Side-chain chemistry at a nanobody interface with YbeY

A protein surface that mixes aromatic and aliphatic side chains with acidic ones poses a double problem: a binder must cover the nonpolar groups without depriving the polar ones of hydrogen bonds. This site on endoribonuclease YbeY from Chloroflexota is such a surface, spread over strand, helix and loop residues.

Target sequence: MSYEIFIHADPRYHHKIHDLEMIADTALHYLHAQPGDLTLVLADNETIQQLNNEFAGVNQPTDVLSFPNGDTDVETDRTYYGDIVLSIPFAEEQAREAGHSLKDELTLLILHGILHLLGFEHSDNRERQEMWSLQDEILAHLGSKITSPR

Starting nanobody: QVQLVESGGGLVQAGGSLRLSCAASGRIQAISTMGWYRQAPGKQRELVAAILAMDRIKYGDFVKGRFTISRGNAKNTVYLQMNSLSVEDTAVYYCAASDNIFDWDTRFLVSKMEYWGQGTQVTVSS

Computed backbone of the complex, before any changes:
Amino acid sequence: MSYEIFIHADPRYHHKIHDLEMIADTALHYLHAQPGDLTLVLADNETIQQLNNEFAGVNQPTDVLSFPNGDTDVETDRTYYGDIVLSIPFAEEQAREAGHSLKDELTLLILHGILHLLGFEHSDNRERQEMWSLQDEILAHLGSKITSPR
Amino acid sequence: QVQLVESGGGLVQAGGSLRLSCAASGRIQAISTMGWYRQAPGKQRELVAAILAMDRIKYGDFVKGRFTISRGNAKNTVYLQMNSLSVEDTAVYYCAASDNIFDWDTRFLVSKMEYWGQGTQVTVSS
Repeated sequence: MSYEIFIHADPRYHHKIHDLEMIADTALHYLHAQPGDLTLVLADNETIQQLNNEFAGVNQPTDVLSFPNGDTDVETDRTYYGDIVLSIPFAEEQAREAGHSLKDELTLLILHGILHLLGFEHSDNRERQEMWSLQDEILAHLGSKITSPR
Repeated sequence: QVQLVESGGGLVQAGGSLRLSCAASGRIQAISTMGWYRQAPGKQRELVAAILAMDRIKYGDFVKGRFTISRGNAKNTVYLQMNSLSVEDTAVYYCAASDNIFDWDTRFLVSKMEYWGQGTQVTVSS
């Protein structure tokens, strides 16, 4: 199996875990990523704010955080890419404001998180354009009509 | 299933140093808590040092700057460097880990650790 997507969810959000594994798996296949694993963590605003403050010094909630690992198991030749932490209530509000579904919003956030785990950055204009381009291509492959926020 | 294996314990003279290692097999989240705990005979198990991912560390009060926890290049490995050891440091030292971040304020407590190693004996002689 090329990829295994683990879900670690606050119990309030267990009903949200359908399709998220498929979204992440599809993105990794599209990107031709090496065999490996990642975890999607479904959290609330308080939990993600604590993480944001602890690891980035920003004491605010946010929609998504990525925690790269990158270790490769020499026995299995599998990479653990890391964790993607999503705030469900933050995503719900963003989806409402953008006029699209929660599923569409989570798709965007998962794609963004995966690109970060794989080392894509948006610190300059070229990197931003490349990242947005890849996100739009994967969104289209998944059948979504939305585009990456600019 | 996560399995934790400690090494590096032994007999050391007071004032000496030891370095403990713990290796995890199986998947541990990048944001997991890993740490070292100790239990002297007749005492409760207590926190020595815990690390959340790469940048937050909590030490037990008795450490007083003598011990340092760190992660290895492989993130499933943690080390405890113990310097200036005294007879009071004699105990079994356990590696522990937990993936639960939803109990944020209490995730370092002994009761919140999900996985435990078998322990390694540290004996400090005078």

All structures and changes in binding were predicted by computation, and none was checked by experiment. Residues are numbered sequentially along each chain, not by an antibody scheme. Each variant was compared with the parent sequence, meaning the best design up to that point.

1. Q29R, in CDR1, was predicted to weaken binding. Gln29 had hydrogen-bonded to target His8 and rested against target Asp83, whereas the arginine variant could not be placed reliably. Arginine might have paired with the aspartate, but its length may have been a poor match for this spot.

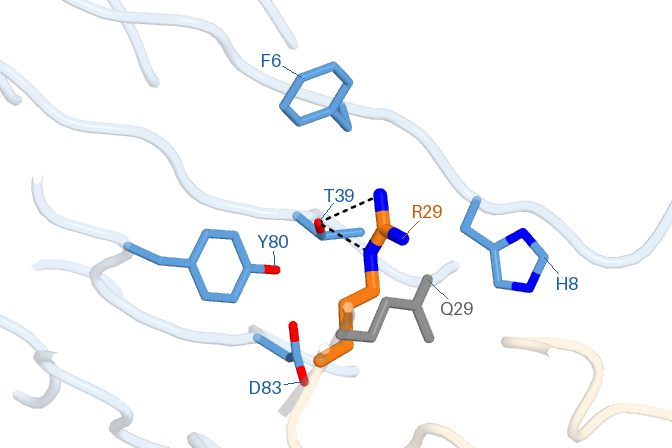
Q29R is shown near target His8 and Asp83, with the old side chain gray, the new one orange and target residues blue. Throughout, dashed lines are the polar contacts of just the one model drawn; the discussion ignores those that don't recur across predictions.

2. The CDR1 mutation I31F was disfavored by the calculation. Ile31 had lain against target Phe67 and made a backbone hydrogen bond to target Asp83. No dependable pose emerged with phenylalanine, which is also nonpolar but may have been too bulky.

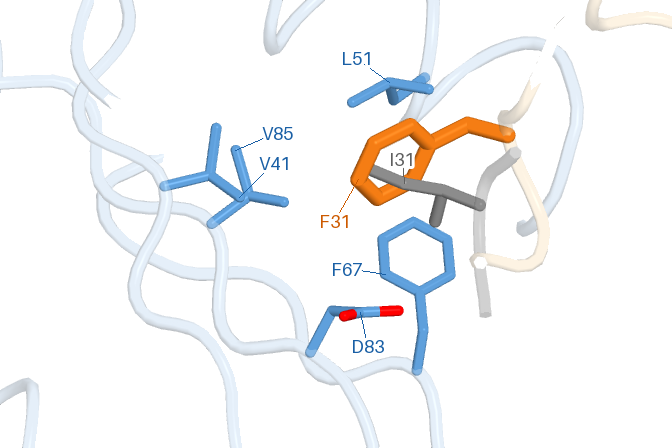
I31F is shown with target Leu51, Phe67 and Asp83.

3. With W104Q in CDR3, the nanobody was predicted to bind worse. Trp104 had covered the target's helical residues Gln50, Leu51 and Glu54 and hydrogen-bonded to Gln50. The variant's placement was uncertain; an amide can still form hydrogen bonds, but probably could not replace the broad indole surface.

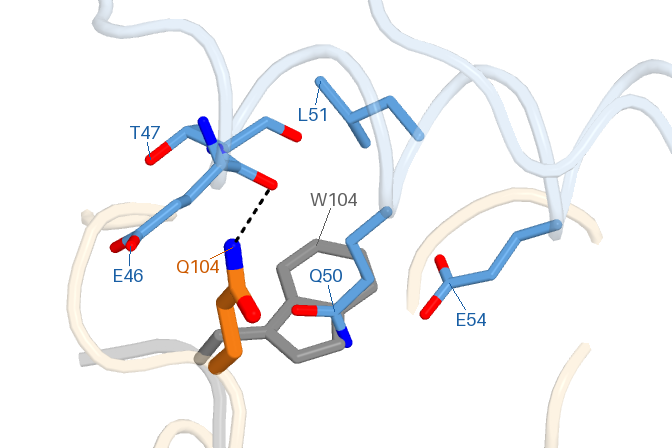
W104Q is shown beside target Gln50, Leu51 and Glu54.

4. F102W, also in CDR3, was predicted to be damaging. Phe102 had nestled among target His8, Ala9, Asp10, Val41 and Ala43. The model gave no trustworthy arrangement for tryptophan, whose larger ring system may not have fitted there.

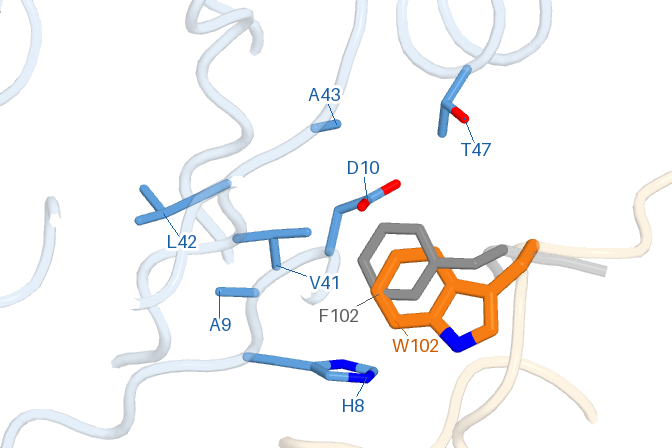
F102W is laid onto the parent's pose, near target His8, Val41 and Ala43.

5. The calculation disfavored L52H in CDR2. Leu52 had only grazed target Glu54, and the histidine variant had no well-defined pose. So slight a contact did not explain the result.

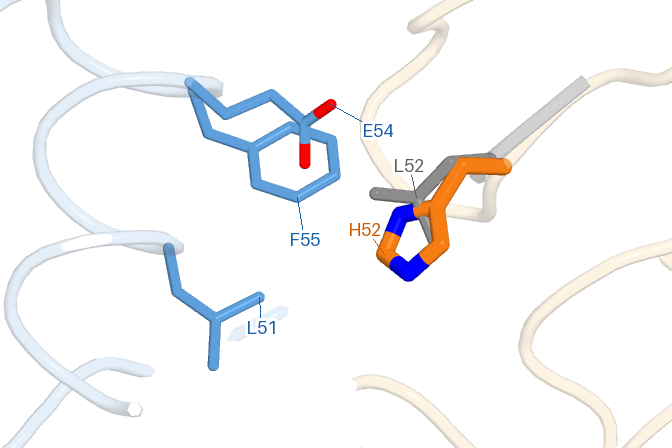
L52H is laid onto the parent's pose, beside target Leu51, Glu54 and Phe55.

6. N100S, in CDR3, was predicted to weaken binding. Asn100 had made only marginal contact with target His8, and the serine variant could not be positioned with confidence. Asparagine may have helped shape the loop, but the contacts left the cause open.

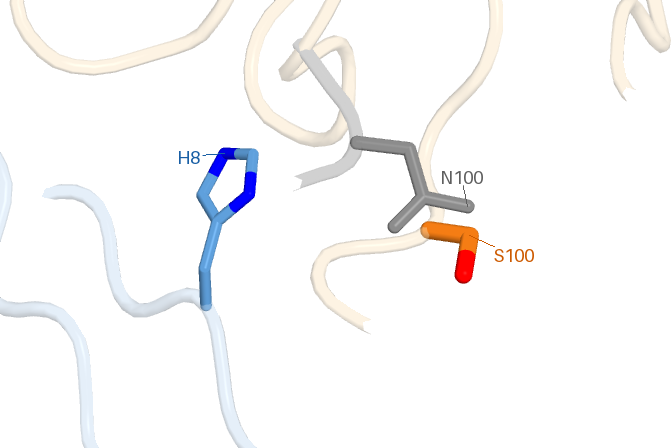
N100S is shown with target His8.

7. The Q29N variant was predicted to bind worse. It kept the CDR1 amide on a chain one methylene shorter, yet yielded no reliable complex. Together with Q29R, this suggested that hydrogen bonding to target His8 depended on reach as well as on the polar group.

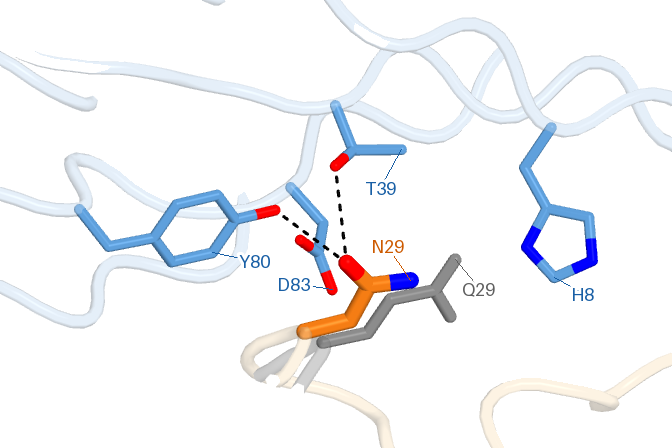
Q29N is shown with target His8, Thr39 and Asp83.

8. F102Y was disfavored by the calculation. It added only a hydroxyl to the CDR3 ring that had touched target Ala9, Val41 and Ala43, but the binding mode became uncertain. The site may have lacked room or a partner for that hydroxyl.

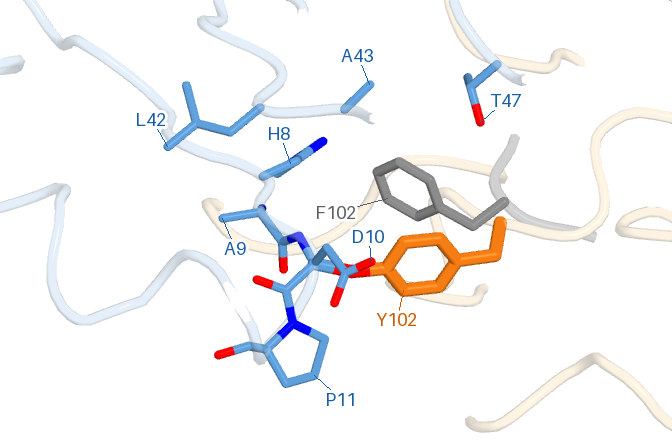
F102Y is shown among target His8, Ala9, Asp10 and Ala43.

9. F102R was predicted to be damaging. A flexible cation replaced the ring that had covered target Val41 and Ala43, and no convincing pose resulted, plausibly because that nonpolar fit was lost. The starting nanobody remained the parent sequence.

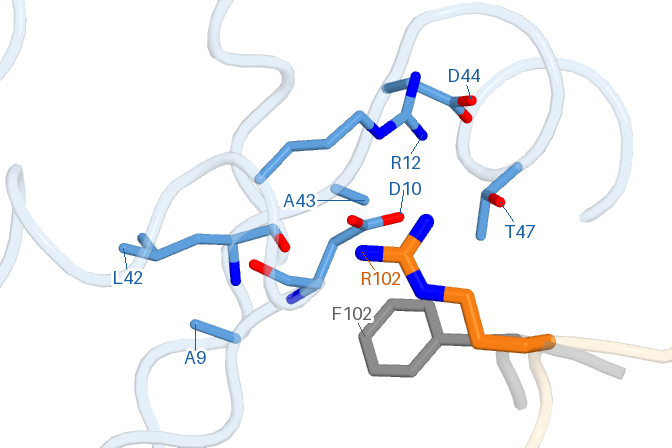
F102R is laid onto the parent's pose, near target Asp10, Arg12 and Ala43.

10. A53Y, in CDR2, was predicted to strengthen binding greatly. Ala53 had touched only target Phe55, whereas tyrosine reached both Phe55 and Phe67 and hydrogen-bonded to the backbone of target Pro68. The ring probably filled space left empty by alanine, with the hydroxyl fixing its position. Binder Gln29 and Ile31 gained packing on target His8 and Asp83, respectively, although binder Trp104 lost its hydrogen bond to target Gln50. This variant became the parent sequence.

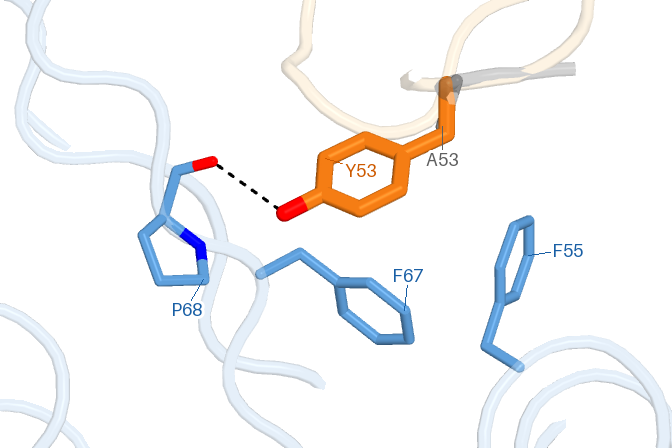
A53Y is shown with target Phe55, Phe67 and Pro68.

11. The calculation strongly disfavored I31R. Ile31 had contacted target Leu51, Phe67 and Asp83; arginine instead lay against target Tyr80 and formed a salt bridge with Asp83. The nanobody shifted, giving its Ala30 and Tyr53 new contacts while its Arg27 lost those with target Phe6, Thr39 and Tyr80. The new ion pair apparently did not repay the loss of the original fit.

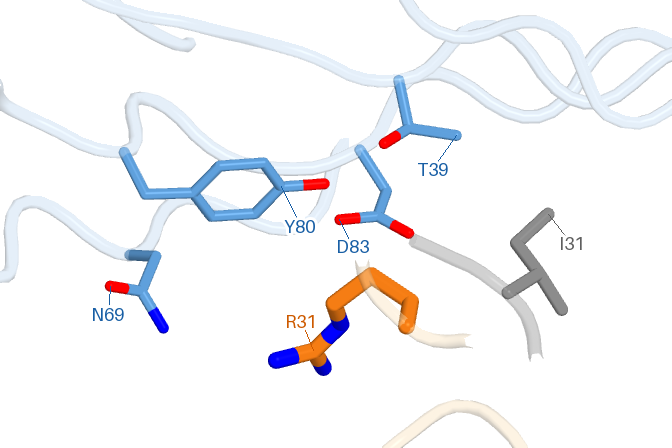
I31R is shown near target Tyr80 and Asp83, with the old binder laid onto the new pose.

12. I28L, in CDR1, was predicted to be advantageous and was carried forward with A53Y. Both isomers only brushed target Tyr80, so the contacts did not account for the gain. Moving the side-chain branch away from the backbone may have eased the loop's conformation.

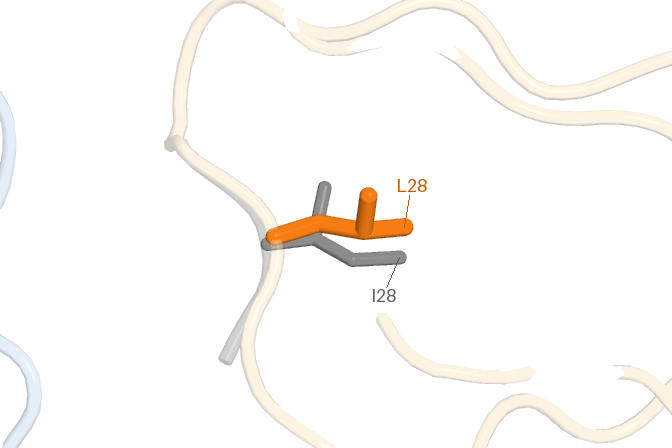
I28L is shown with no target residue close enough to be drawn.

13. Y53F was predicted to weaken binding sharply. The ring still met target Phe55 and Phe67, but it lost the hydrogen bond to the Pro68 backbone and now touched target Leu51 and Glu54. Binder Arg56 lost its hydrogen bond to the backbone of target Glu54, and both it and binder Trp104 lost contact with Phe55. Since only the hydroxyl was removed, that group probably held the ring in a position that also suited its neighbors.

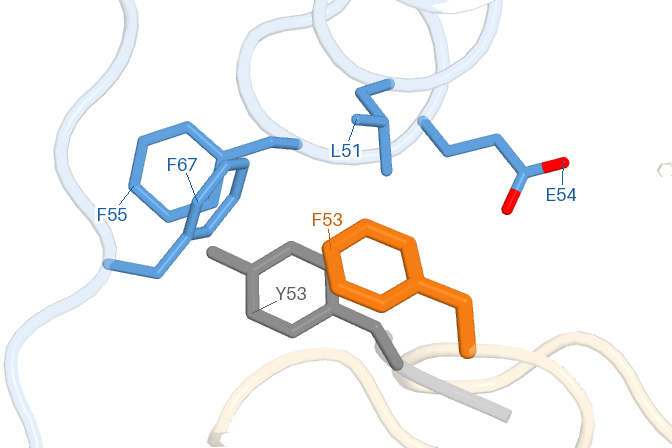
Y53F is shown near target Phe55 and Phe67, with the old binder laid onto the new pose.

14. The Q29H variant was predicted to bind far worse. In the parent sequence, Gln29 had hydrogen-bonded to target His8 while fitting against His8, Thr39 and Asp83. Histidine gave no reliable placement, perhaps because a rigid ring could not reproduce the reach and geometry of glutamine.

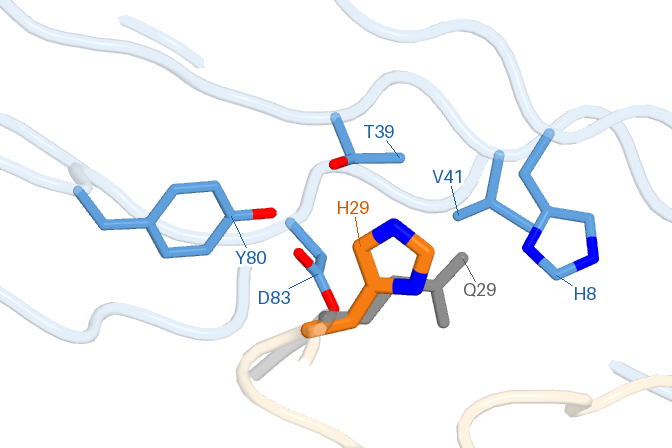
Q29H is shown beside target His8, Thr39 and Asp83.

15. F102R, now made alongside A53Y and I28L, was strongly disfavored by the calculation. Arginine formed a salt bridge with target Asp10, but gave up the ring's packing and approached the like charge of target Arg12. Binder Trp104 gained a backbone hydrogen bond to target Gln50, while binder Tyr53 lost packing on target Pro68. Repulsion and lost nonpolar contact probably outweighed the new bonds.

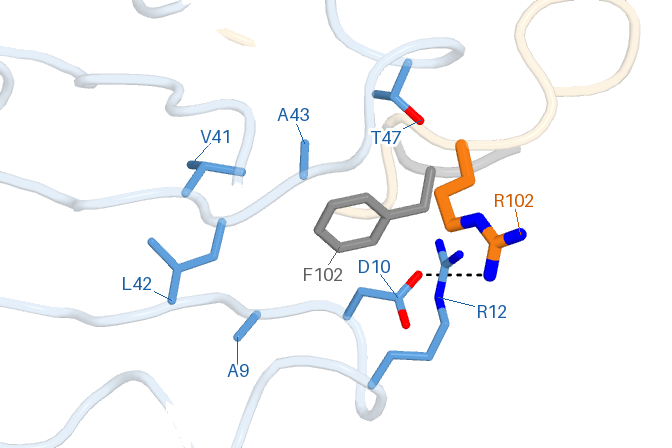
F102R is shown with target Asp10, Arg12, Val41 and Ala43.

16. A30G, in CDR1, was predicted to be severely damaging. The backbone hydrogen bond to target Asp83 survived, but binder Arg27, Gln29 and Ile31 lost packing on target Tyr80, Asp83 and Leu51, respectively. Glycine allows more backbone conformations, so removing one methyl group may have loosened the whole loop.

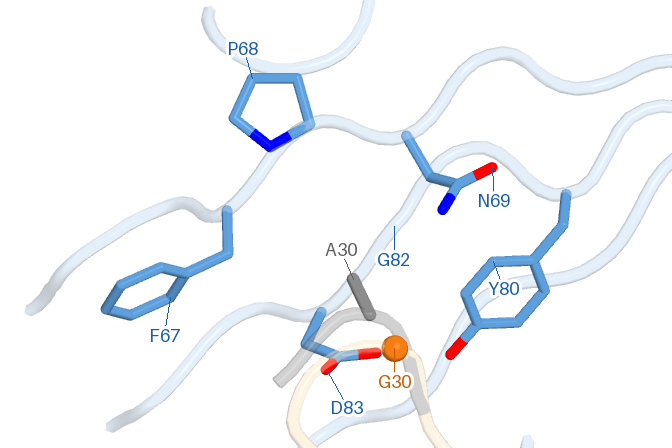
A30G is shown near target Phe67, Tyr80 and Asp83.

17. With Y53D, predicted binding became much weaker. Aspartate kept contact with target Phe55, lost Phe67 and Pro68, and put a negative charge near target Glu54. Binder Gln29 and Arg56 also lost contacts. Charge repulsion likely compounded the loss of the ring and its hydroxyl.

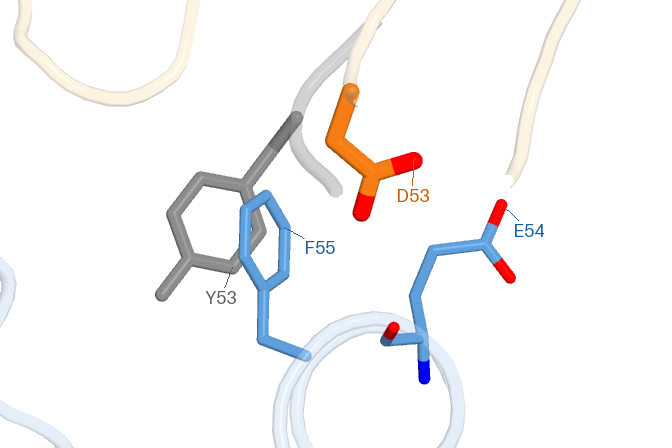
Y53D is shown beside target Glu54 and Phe55, with the old binder laid onto the new pose.

18. K112G, in CDR3, was favored by the calculation and was retained. Neither residue touched the target consistently, so the effect was presumably indirect, perhaps through loop flexibility or the removal of a charge. Binder Ile31 gained contact with target Phe55, and the binder's framework Lys75 gained a hydrogen bond to the backbone of target Asn69. Binder Tyr53 and Trp104 lost packing on target Pro68 and Phe55, respectively, so the contacts gave no clear explanation.

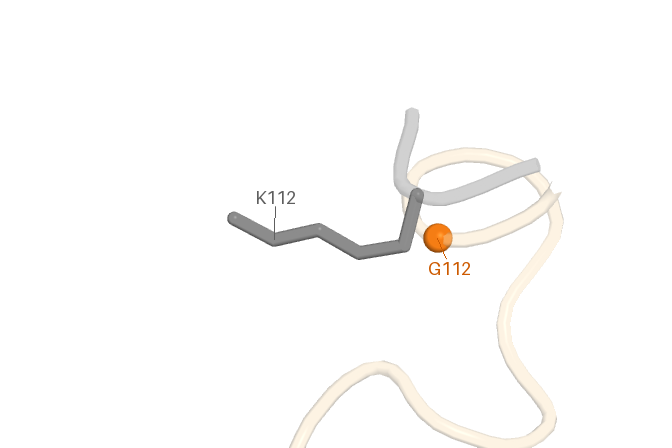
K112G is shown with no target residue near enough to be drawn.

The best design overall combined I28L, A53Y and K112G. Its interface was modelled with confidence, and it was predicted to bind far better than the starting nanobody.

Final sequence: QVQLVESGGGLVQAGGSLRLSCAASGRLQAISTMGWYRQAPGKQRELVAAILYMDRIKYGDFVKGRFTISRGNAKNTVYLQMNSLSVEDTAVYYCAASDNIFDWDTRFLVSGMEYWGQGTQVTVSS

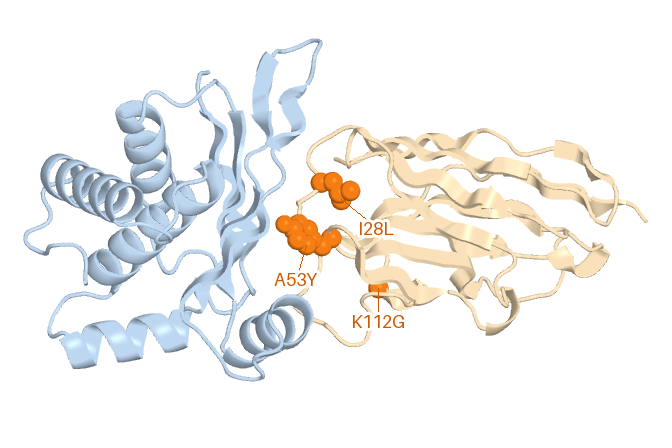
The whole final complex is shown with the target pale blue, the binder pale orange and the side chains that differ from the start as orange spheres.

Against this target, the predictions favored tyrosine at binder position 53, with its ring against target Phe55 and Phe67 and a hydrogen bond to the Pro68 backbone. In CDR1 they favored Gln29 to reach target His8, followed by Ala30 and the aliphatic Ile31, whose backbones bonded to target Asp83. In CDR3 they favored the plain aromatic ring of Phe102 over target Val41 and Ala43, and the broad Trp104 against target Gln50, Leu51 and Glu54. Binder Arg56 and Lys75 formed salt bridges with target Glu54 and Asp71, respectively, though neither was varied. Where direct contact was sparse, the calculation preferred Leu28, Leu52, Asn100 and Gly112 in the binder, for less certain reasons.

The predictions argued against enlarging the binder's side chains at 31 and 102, or trading their nonpolar contacts for an arginine salt bridge. They also disfavored replacing Gln29 with the other polar residues tried, putting glycine at 30, and removing the hydroxyl or introducing an acid at 53.